# Antibody mutations against a BON domain-containing protein

The target is a BON domain-containing protein from Hyphomicrobiales.

Target sequence: MGALRHSIDQATAIQKDFEEAYANESGVVGIGISLNDKHDDLAINVQVSKQAIVQKLPKKFDGLDVVVDVVGAVRTF

Starting Fv, numbered sequentially along each chain: VH: EVQLQQSGAELVRPGASVKLSCKASGYGVTRYPIHWVKQTPVHGLEWIGAIRLNNGETVYNQKFKGKATLTADISSTTAYMELRSLTSEDSAVYFCISGWGNFVLDYWGQGTTLTVSS VL: DIVMTQSPSSLAVSAGEKVTLSCKSSQSLLGRRKYQYNLAWYQQKPGLSPTLLIYWGLIRDSGVPDRFTGSGSGTDFTLTITSVQAEDLAVYYCKQDQNGLTFGGGTKLEIK

Predicted structure:
Amino acid sequence: MGALRHSIDQATAIQKDFEEAYANESGVVGIGISLNDKHDDLAINVQVSKQAIVQKLPKKFDGLDVVVDVVGAVRTF
Amino acid sequence: EVQLQQSGAELVRPGASVKLSCKASGYGVTRYPIHWVKQTPVHGLEWIGAIRLNNGETVYNQKFKGKATLTADISSTTAYMELRSLTSEDSAVYFCISGWGNFVLDYWGQGTTLTVSS
Amino acid sequence: DIVMTQSPSSLAVSAGEKVTLSCKSSQSLLGRRKYQYNLAWYQQKPGLSPTLLIYWGLIRDSGVPDRFTGSGSGTDFTLTITSVQAEDLAVYYCKQDQNGLTFGGGTKLEIK
Repeated sequence: MGALRHSIDQATAIQKDFEEAYANESGVVGIGISLNDKHDDLAINVQVSKQAIVQKLPKKFDGLDVVVDVVGAVRTF
Repeated sequence: EVQLQQSGAELVRPGASVKLSCKASGYGVTRYPIHWVKQTPVHGLEWIGAIRLNNGETVYNQKFKGKATLTADISSTTAYMELRSLTSEDSAVYFCISGWGNFVLDYWGQGTTLTVSS
Repeated sequence: DIVMTQSPSSLAVSAGEKVTLSCKSSQSLLGRRKYQYNLAWYQQKPGLSPTLLIYWGLIRDSGVPDRFTGSGSGTDFTLTITSVQAEDLAVYYCKQDQNGLTFGGGTKLEIK
């Protein structure tokens, strides 16, 4: 696994901006950081209650991929 | 960048209680939990538990339930850990840690040395 | 409870040598996403707080020299230092966060 394009500090700064834009979106139950699907960078990881919410979220935000997990109403600590 | 400033060394007697503090500052510090870890030569690093500064939600290692109580003051971005019924086994260095992925422990405080001595 | 076993408990090597540190877990640390294992490596230099080296088993934290490499999968993880330097004198810990948090016992690295 090579070096990622974004550092943790960069990703968490972008996450803050993402949260300001999307944390109040209905059905969003969590926002965090994960690997993207290609495993070559960090990504915004959005946990949602229903599959239908995926369509309301961007695929990229400020240079990070946005990856979505459908988790129901339960949030991990 | 997150910074964690812990309270100073403590020398206490067995049976007493002590309250350790961890002042957090930096971007996003209230977003992720503050963890507490105990370090001794015999047992190495042991996770005690974590608390979210923004809502007070806690999780504990079962080993430390009844020994440690985690609280927080969001207005001062300070986490606290109270240790009760102290014994010599509680003598350790205690770290507070901020982690960006809930459990990825990225930023460690400087540590607080607790000495429990009769 | 997930048990973390590190080996060796200590070793001493000459500067420039390659070092391989082992960390084994009693249960799989495969997380929700491929190649995102719930395993991290920490370095603690004498008298200092631990610092993060490797997260998710494989990813070097920002600012960590590229001579440090995390590898492995599932239950078997390795930290490799390809050319050990004097400042690498430390105890190295692995940690799981799959179920609670558990640290390994540590590996003390000394430089001859």

All structures and effects are computed rather than measured, with each effect drawn from a comparison of predicted interfaces.

## CDR-H1, CDR-H2 and CDR-L1

Introducing VH Y27D, R31W and Y32I lowers predicted affinity relative to the template, the best design so far and here the starting Fv. In the template, VH Tyr27 lies against target Ala13 and Lys16, VH Arg31 forms a salt bridge with target Glu19, and VH Tyr32 hydrogen-bonds to target Gln15. The new side chains cannot reproduce these polar bonds, but the variant cannot be placed reliably and no single mutation can be blamed.

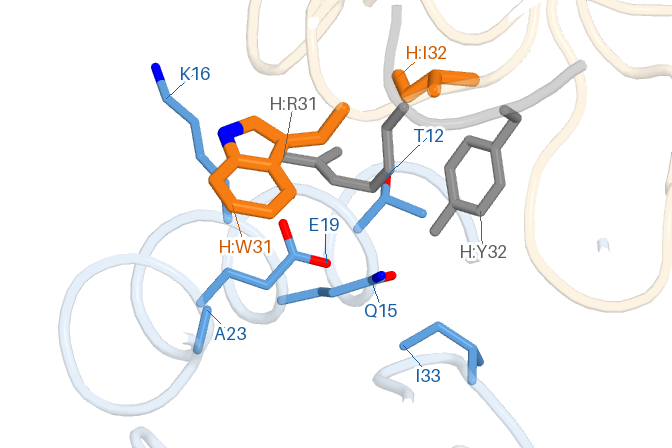
VH R31W and Y32I near target Gln15, Lys16 and Glu19, with old side chains gray, new ones orange and target residues blue. Throughout, dashed lines are the polar contacts of just the one model drawn; the text goes by what most predictions agree on, which may be fewer bonds.

The binder with VL K34Y and Y35H is predicted to underperform the template. In CDR-L1, VL Lys34 makes a backbone hydrogen bond to target His39, and VL Tyr35 rests against target Met1 and His39. The smaller histidine may cover this patch less well, although the variant's position is uncertain.

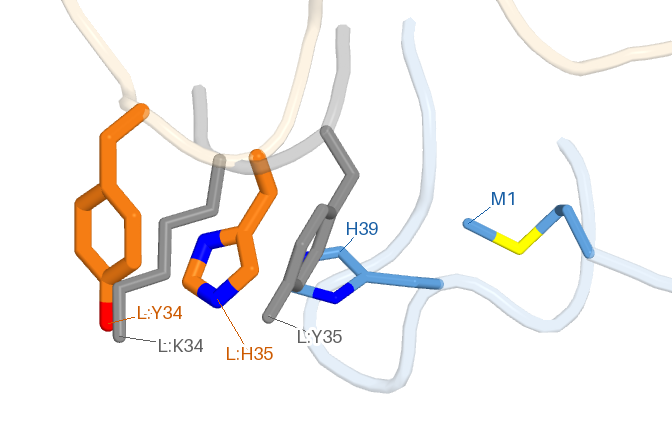
VL K34Y and Y35H laid onto the template's pose beside target Met1 and His39.

Modelled affinity after VH R52N and VL R33K stands below that of the template. VH Arg52 contacts target Phe77, while VL Arg33 touches target Val67 and forms salt bridges with Asp37 and Asp69. Lysine keeps the charge but may span two carboxylates less well than arginine does. With no dependable pose, either mutation could be responsible.

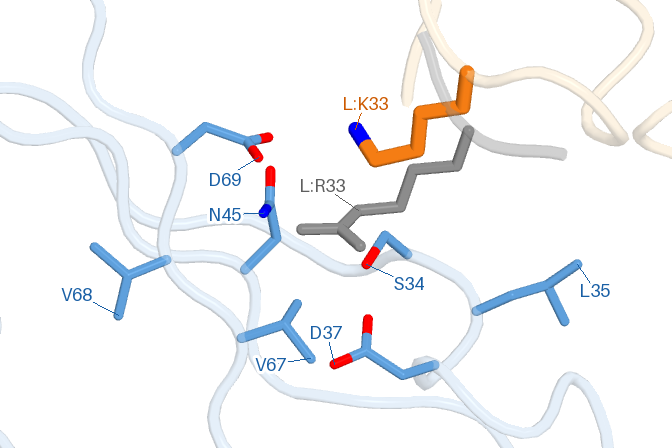
VL R33K laid onto the template's pose near target Asp37, Val67 and Asp69.

The VH R31G variant is predicted to bind about as strongly as the template, which is retained. Glycine gives up the salt bridge to target Glu19, and VH Tyr27 loses contact with target Lys16. Both interactions appear dispensable.

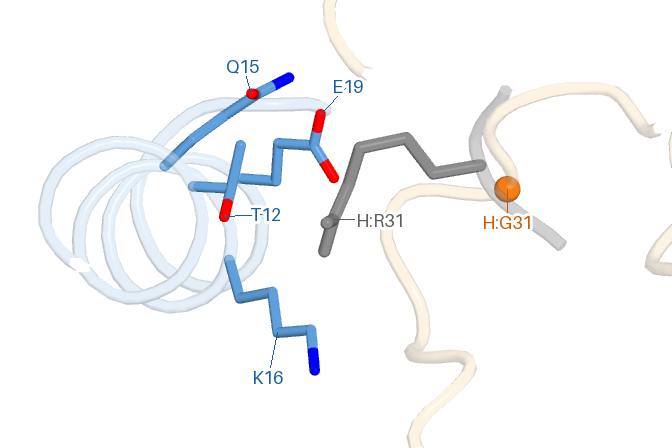
VH R31G near target Gln15, Lys16 and Glu19.

VH E57M makes little difference to computed binding and is not kept. The CDR-H2 glutamate lies against target Phe77, whereas methionine only grazes it, so the added hydrophobicity seems to go unused.

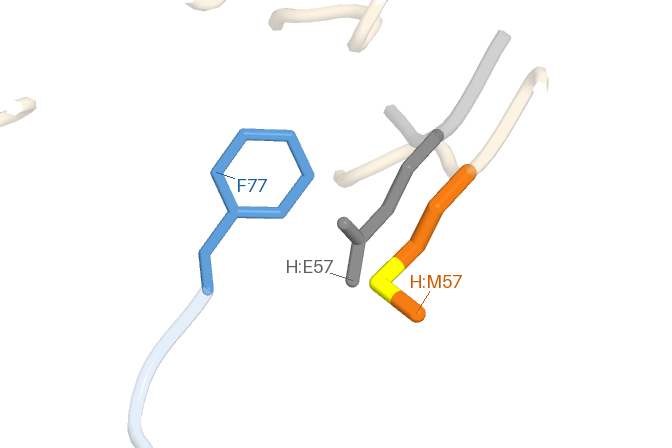
VH E57M beside target Phe77.

Predicted binding of the VH R31K and VL R33M variant falls short of the template's, and no reliable pose emerges. Lysine retains the charge that faced target Glu19, but methionine cannot form salt bridges with target Asp37 and Asp69. Because VH position 31 tolerates glycine, the loss of VL Arg33 is the likelier cause, though it is not tested alone.

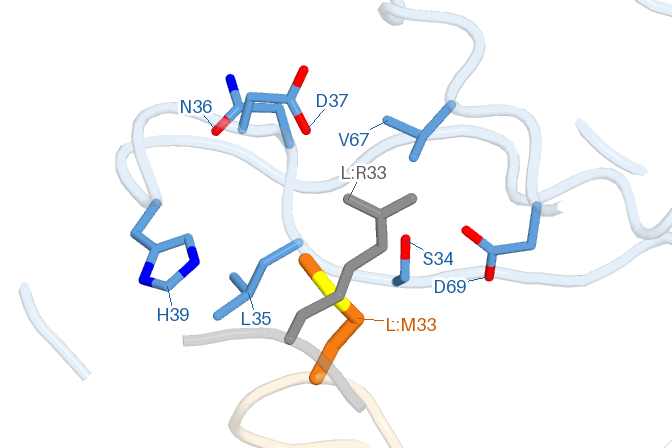
VL R33M near target Asp37, Val67 and Asp69.

Introducing VH R31Q keeps predicted affinity about the same, and the template stands. A hydrogen bond to target Gln15 replaces the salt bridge to Glu19, again suggesting that this position needs no positive charge.

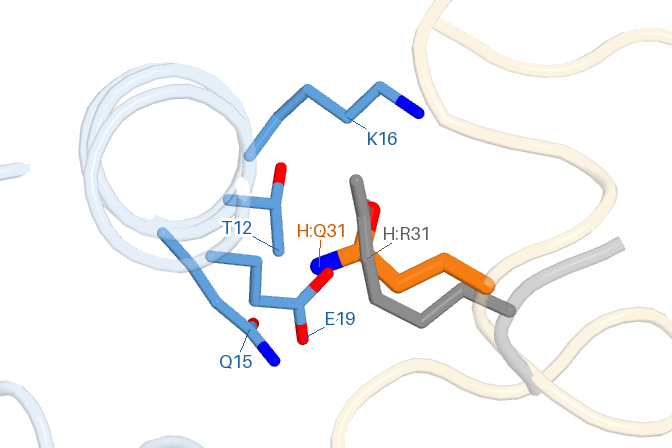
VH R31Q near target Gln15 and Glu19.

## CDR-H3, CDR-L2 and neighbouring positions

The binder with VH F103W is predicted to outbind the template by a wide margin and replaces it. The CDR-H3 phenylalanine sits against target Phe77, but the larger tryptophan makes only marginal contact there. These contacts do not explain the gain.

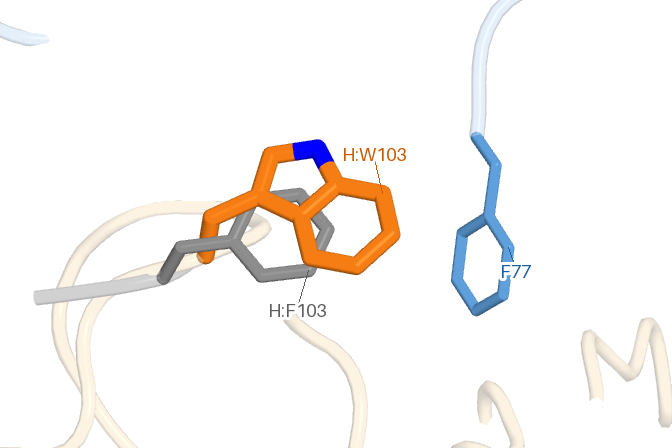
VH F103W with target Phe77.

Computed affinity after VH G99P and VL S62D stands above that of the template, and both mutations are carried forward. VH position 99 has no persistent target contact before or after, though proline may stiffen CDR-H3. VL Ser62 only brushes target Ser7 and Ile8, whereas aspartate settles against Ile8. VH Trp100 also gains contact with target Thr12 and Ile33, and VH Tyr32 a hydrogen bond to target Glu19.

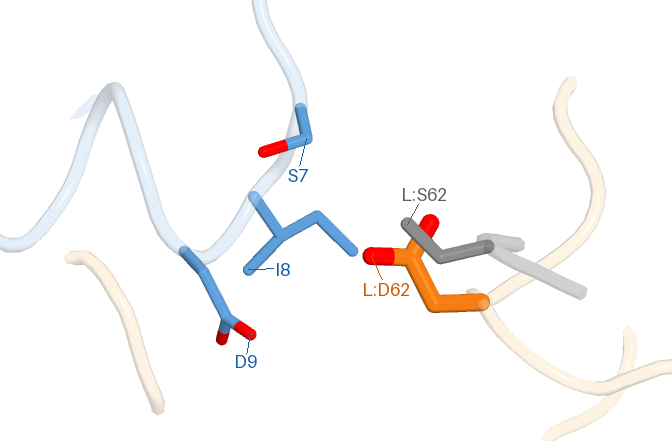
VL S62D beside target Ser7, Ile8 and Asp9.

The reversion VL D62S is predicted to bind less strongly than the template. Serine trades the packing on target Ile8 for a hydrogen bond to Asp9. Among other shifts, the backbone hydrogen bond between VH Gly101 and target Ile33 disappears. This single mutation shows that VL Asp62 contributes, perhaps by helping to seat the binder, and it stays.

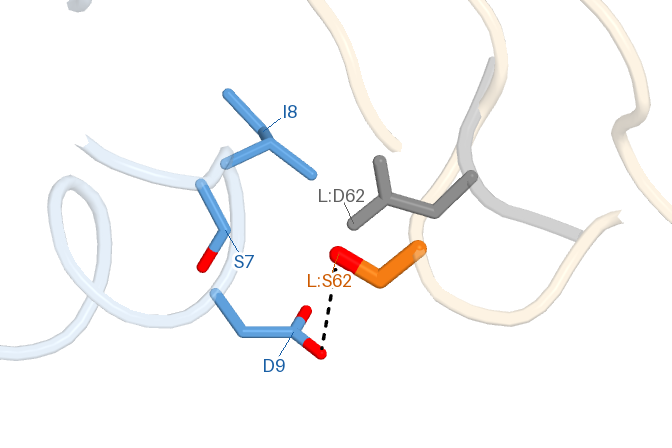
VL D62S beside target Ser7, Ile8 and Asp9.

VH W103E with VL Y55S makes modelled binding much weaker. In the current template, VH Trp103 lies across target strand residues Gly32, Ile33, Asn45 and Gln47, and framework residue VL Tyr55 contacts target Ile8. Neither replacement holds a target contact, and VH Trp100 and Gly101 lose their hold on target Ile33. Removing two aromatic surfaces probably loosens the interface, although their shares cannot be separated.

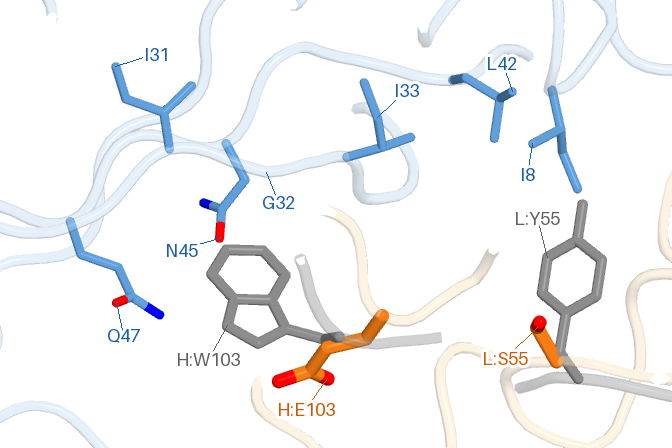
VH W103E and VL Y55S near target Ile8, Gly32, Ile33, Asn45 and Gln47.

Predicted binding of the variant with VH Y27N, VL Y35S and VL Q36N falls far below the template's. The two tyrosines contact target Lys16 and His39, respectively, while VL Gln36 lies against target Ser34 and hydrogen-bonds to the Leu35 backbone. All three replacements are shorter and may fail to reach, but the pose is too uncertain to confirm this.

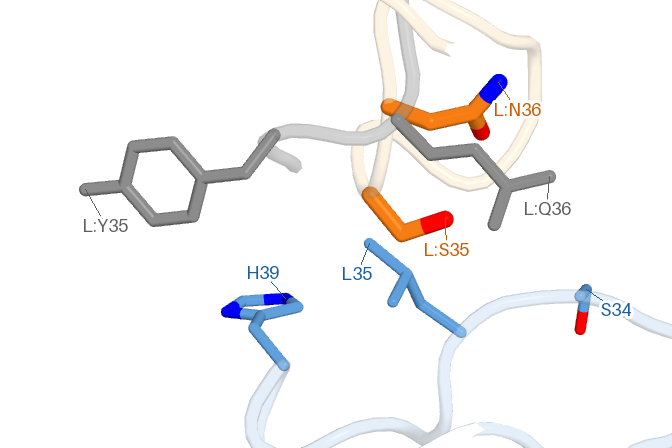
VL Y35S and Q36N laid onto the template's pose near target Ser34, Leu35 and His39.

Introducing VH P33A and L105Q raises predicted affinity, and this variant becomes the template. Alanine preserves the proline's contact with target Phe77, and glutamine reaches target Ile8, where leucine had no stable contact. VH Gly101 and Asn102 gain hydrogen bonds to target Gln15 and Thr12, respectively, while VH Arg31 and Tyr32 release target Glu19 and Gln15. The pair appears to shift contact from CDR-H1 toward CDR-H3.

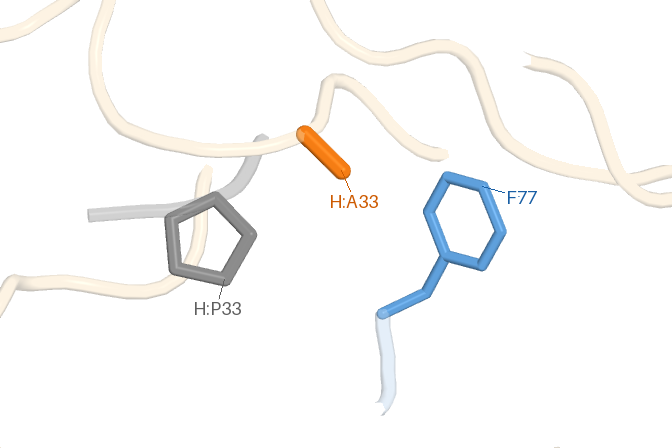
VH P33A beside target Phe77.

The binder with VH W100K, VH G101Q and VL I59Y is expected to outbind the template, and all three mutations are kept. Lysine largely gives up the tryptophan's contact with target Thr12, and glutamine retains the backbone hydrogen bond to target Gln15. In CDR-L2, tyrosine extends the isoleucine's contact with target Leu4 to Leu35. Better hydrophobic coverage is a plausible contributor, as is the loss of a close approach between positively charged VH Arg52 and target Arg75, but no mutation is isolated.

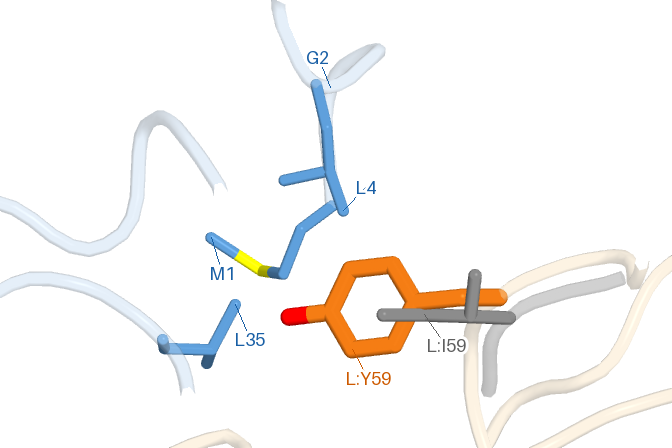
VL I59Y near target Met1, Leu4 and Leu35.

Predicted affinity after VH N102Y stands far below that of the template. The asparagine hydrogen-bonds to target Thr12, lies against Ile33 and pairs with its backbone. Tyrosine keeps only slight contact with Ile33. VH Gln101 also loses its bond to target Gln15, and VH Trp103 its contact with target Asn45, suggesting that the bulky ring displaces the loop.

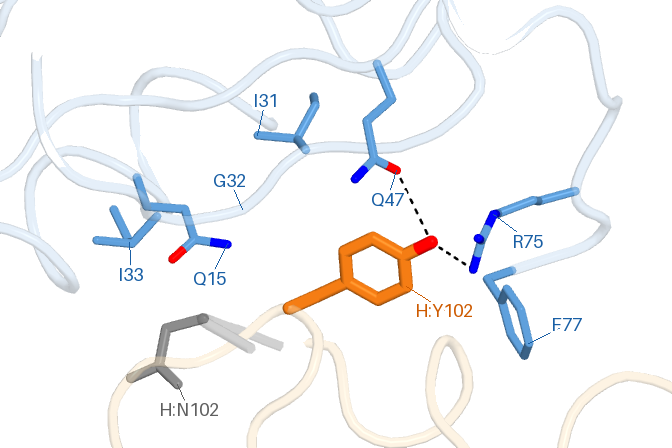
VH N102Y near target Gln15, Gly32 and Ile33.

The variant with VH Q101N, VH V104I and VL D61Y is predicted to bind about as strongly as the template, which remains in place. Asparagine keeps the backbone bond to target Gln15 and adds a hydrogen bond to Glu19. Isoleucine extends the valine's contact from target Ile8 to Ile33, and tyrosine covers Ile8, which aspartate only skimmed. Losses may offset these gains, as VH Gln105 leaves target Ile8 and VL Asp62 stops packing against target Asp9.

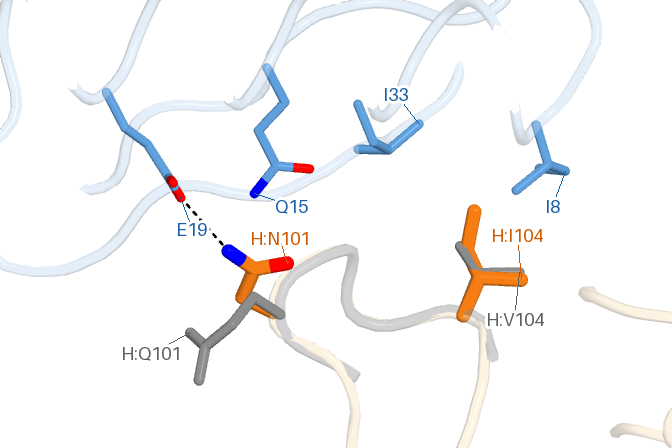
VH Q101N and V104I near target Ile8, Gln15, Glu19 and Ile33.

VH N102F, VH W103G and VL D62S together make computed binding much weaker. Phenylalanine abandons the asparagine's bonds to target Thr12 and Ile33 and lies against Gly30, Ile31, Gln47 and Thr76. It thus occupies part of the tryptophan's former site, while glycine holds no contact. Serine keeps the aspartate's bond to the target Asp9 backbone but loses Ile8. The result agrees with earlier losses at all three positions.

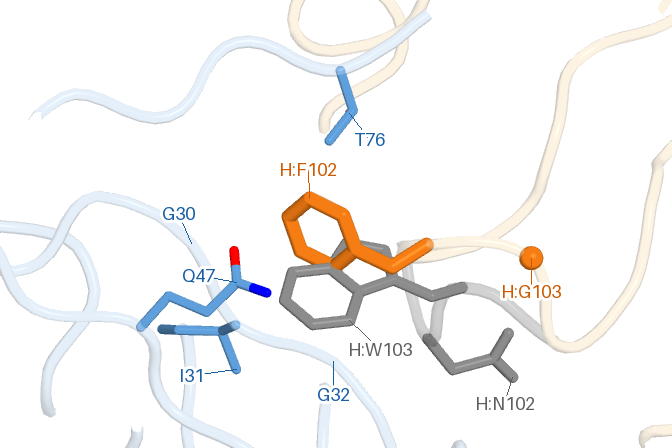
VH N102F and W103G near target Gly30, Ile31, Gln47 and Thr76, with the template laid onto the variant's pose.

## The complete interface

The best design carries VH P33A, G99P, W100K, G101Q, F103W and L105Q, with VL I59Y and S62D. It is predicted to bind far better than the starting Fv, and its interface is modelled with confidence.

Final sequences: VH: EVQLQQSGAELVRPGASVKLSCKASGYGVTRYAIHWVKQTPVHGLEWIGAIRLNNGETVYNQKFKGKATLTADISSTTAYMELRSLTSEDSAVYFCISPKQNWVQDYWGQGTTLTVSS VL: DIVMTQSPSSLAVSAGEKVTLSCKSSQSLLGRRKYQYNLAWYQQKPGLSPTLLIYWGLYRDDGVPDRFTGSGSGTDFTLTITSVQAEDLAVYYCKQDQNGLTFGGGTKLEIK

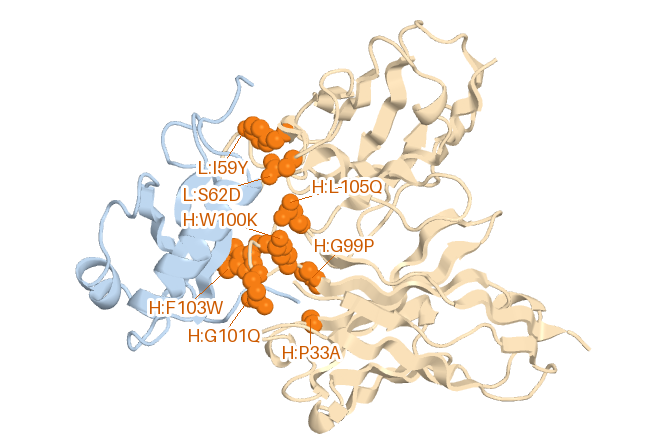
The final complex, with the target pale blue, the binder pale orange and side chains that differ from the start as orange spheres.

The predictions favor an interface centred on CDR-H3. VH position 103 suits tryptophan, whose broad ring covers target Gly30 to Gly32, Asn45 and Gln47. VH position 102 suits a compact, polar asparagine that bonds to target Thr12 and the Ile33 backbone. Target Ile8 is met by VH Val104, VH Gln105 and VL Asp62, with aspartate preferred over serine despite the like charge of target Asp9.

Around this centre, the favored design places aromatic VL Trp56 and Tyr59 over target Leu4, Ile33, Leu35 and Leu42, and surrounds target Phe77 with CDR-H1 and CDR-H2. It retains VL Arg32 and Arg33 opposite target Asp69, and VL Tyr35 and Gln36 against target His39 and Leu35, although the evidence for CDR-L1 comes only from combined mutations. The salt bridge from VH position 31 to target Glu19 appears optional. The predictions argue against an aromatic ring at VH 102, a small or acidic residue at VH 103, and shortening or neutralizing the contacting side chains of CDR-L1.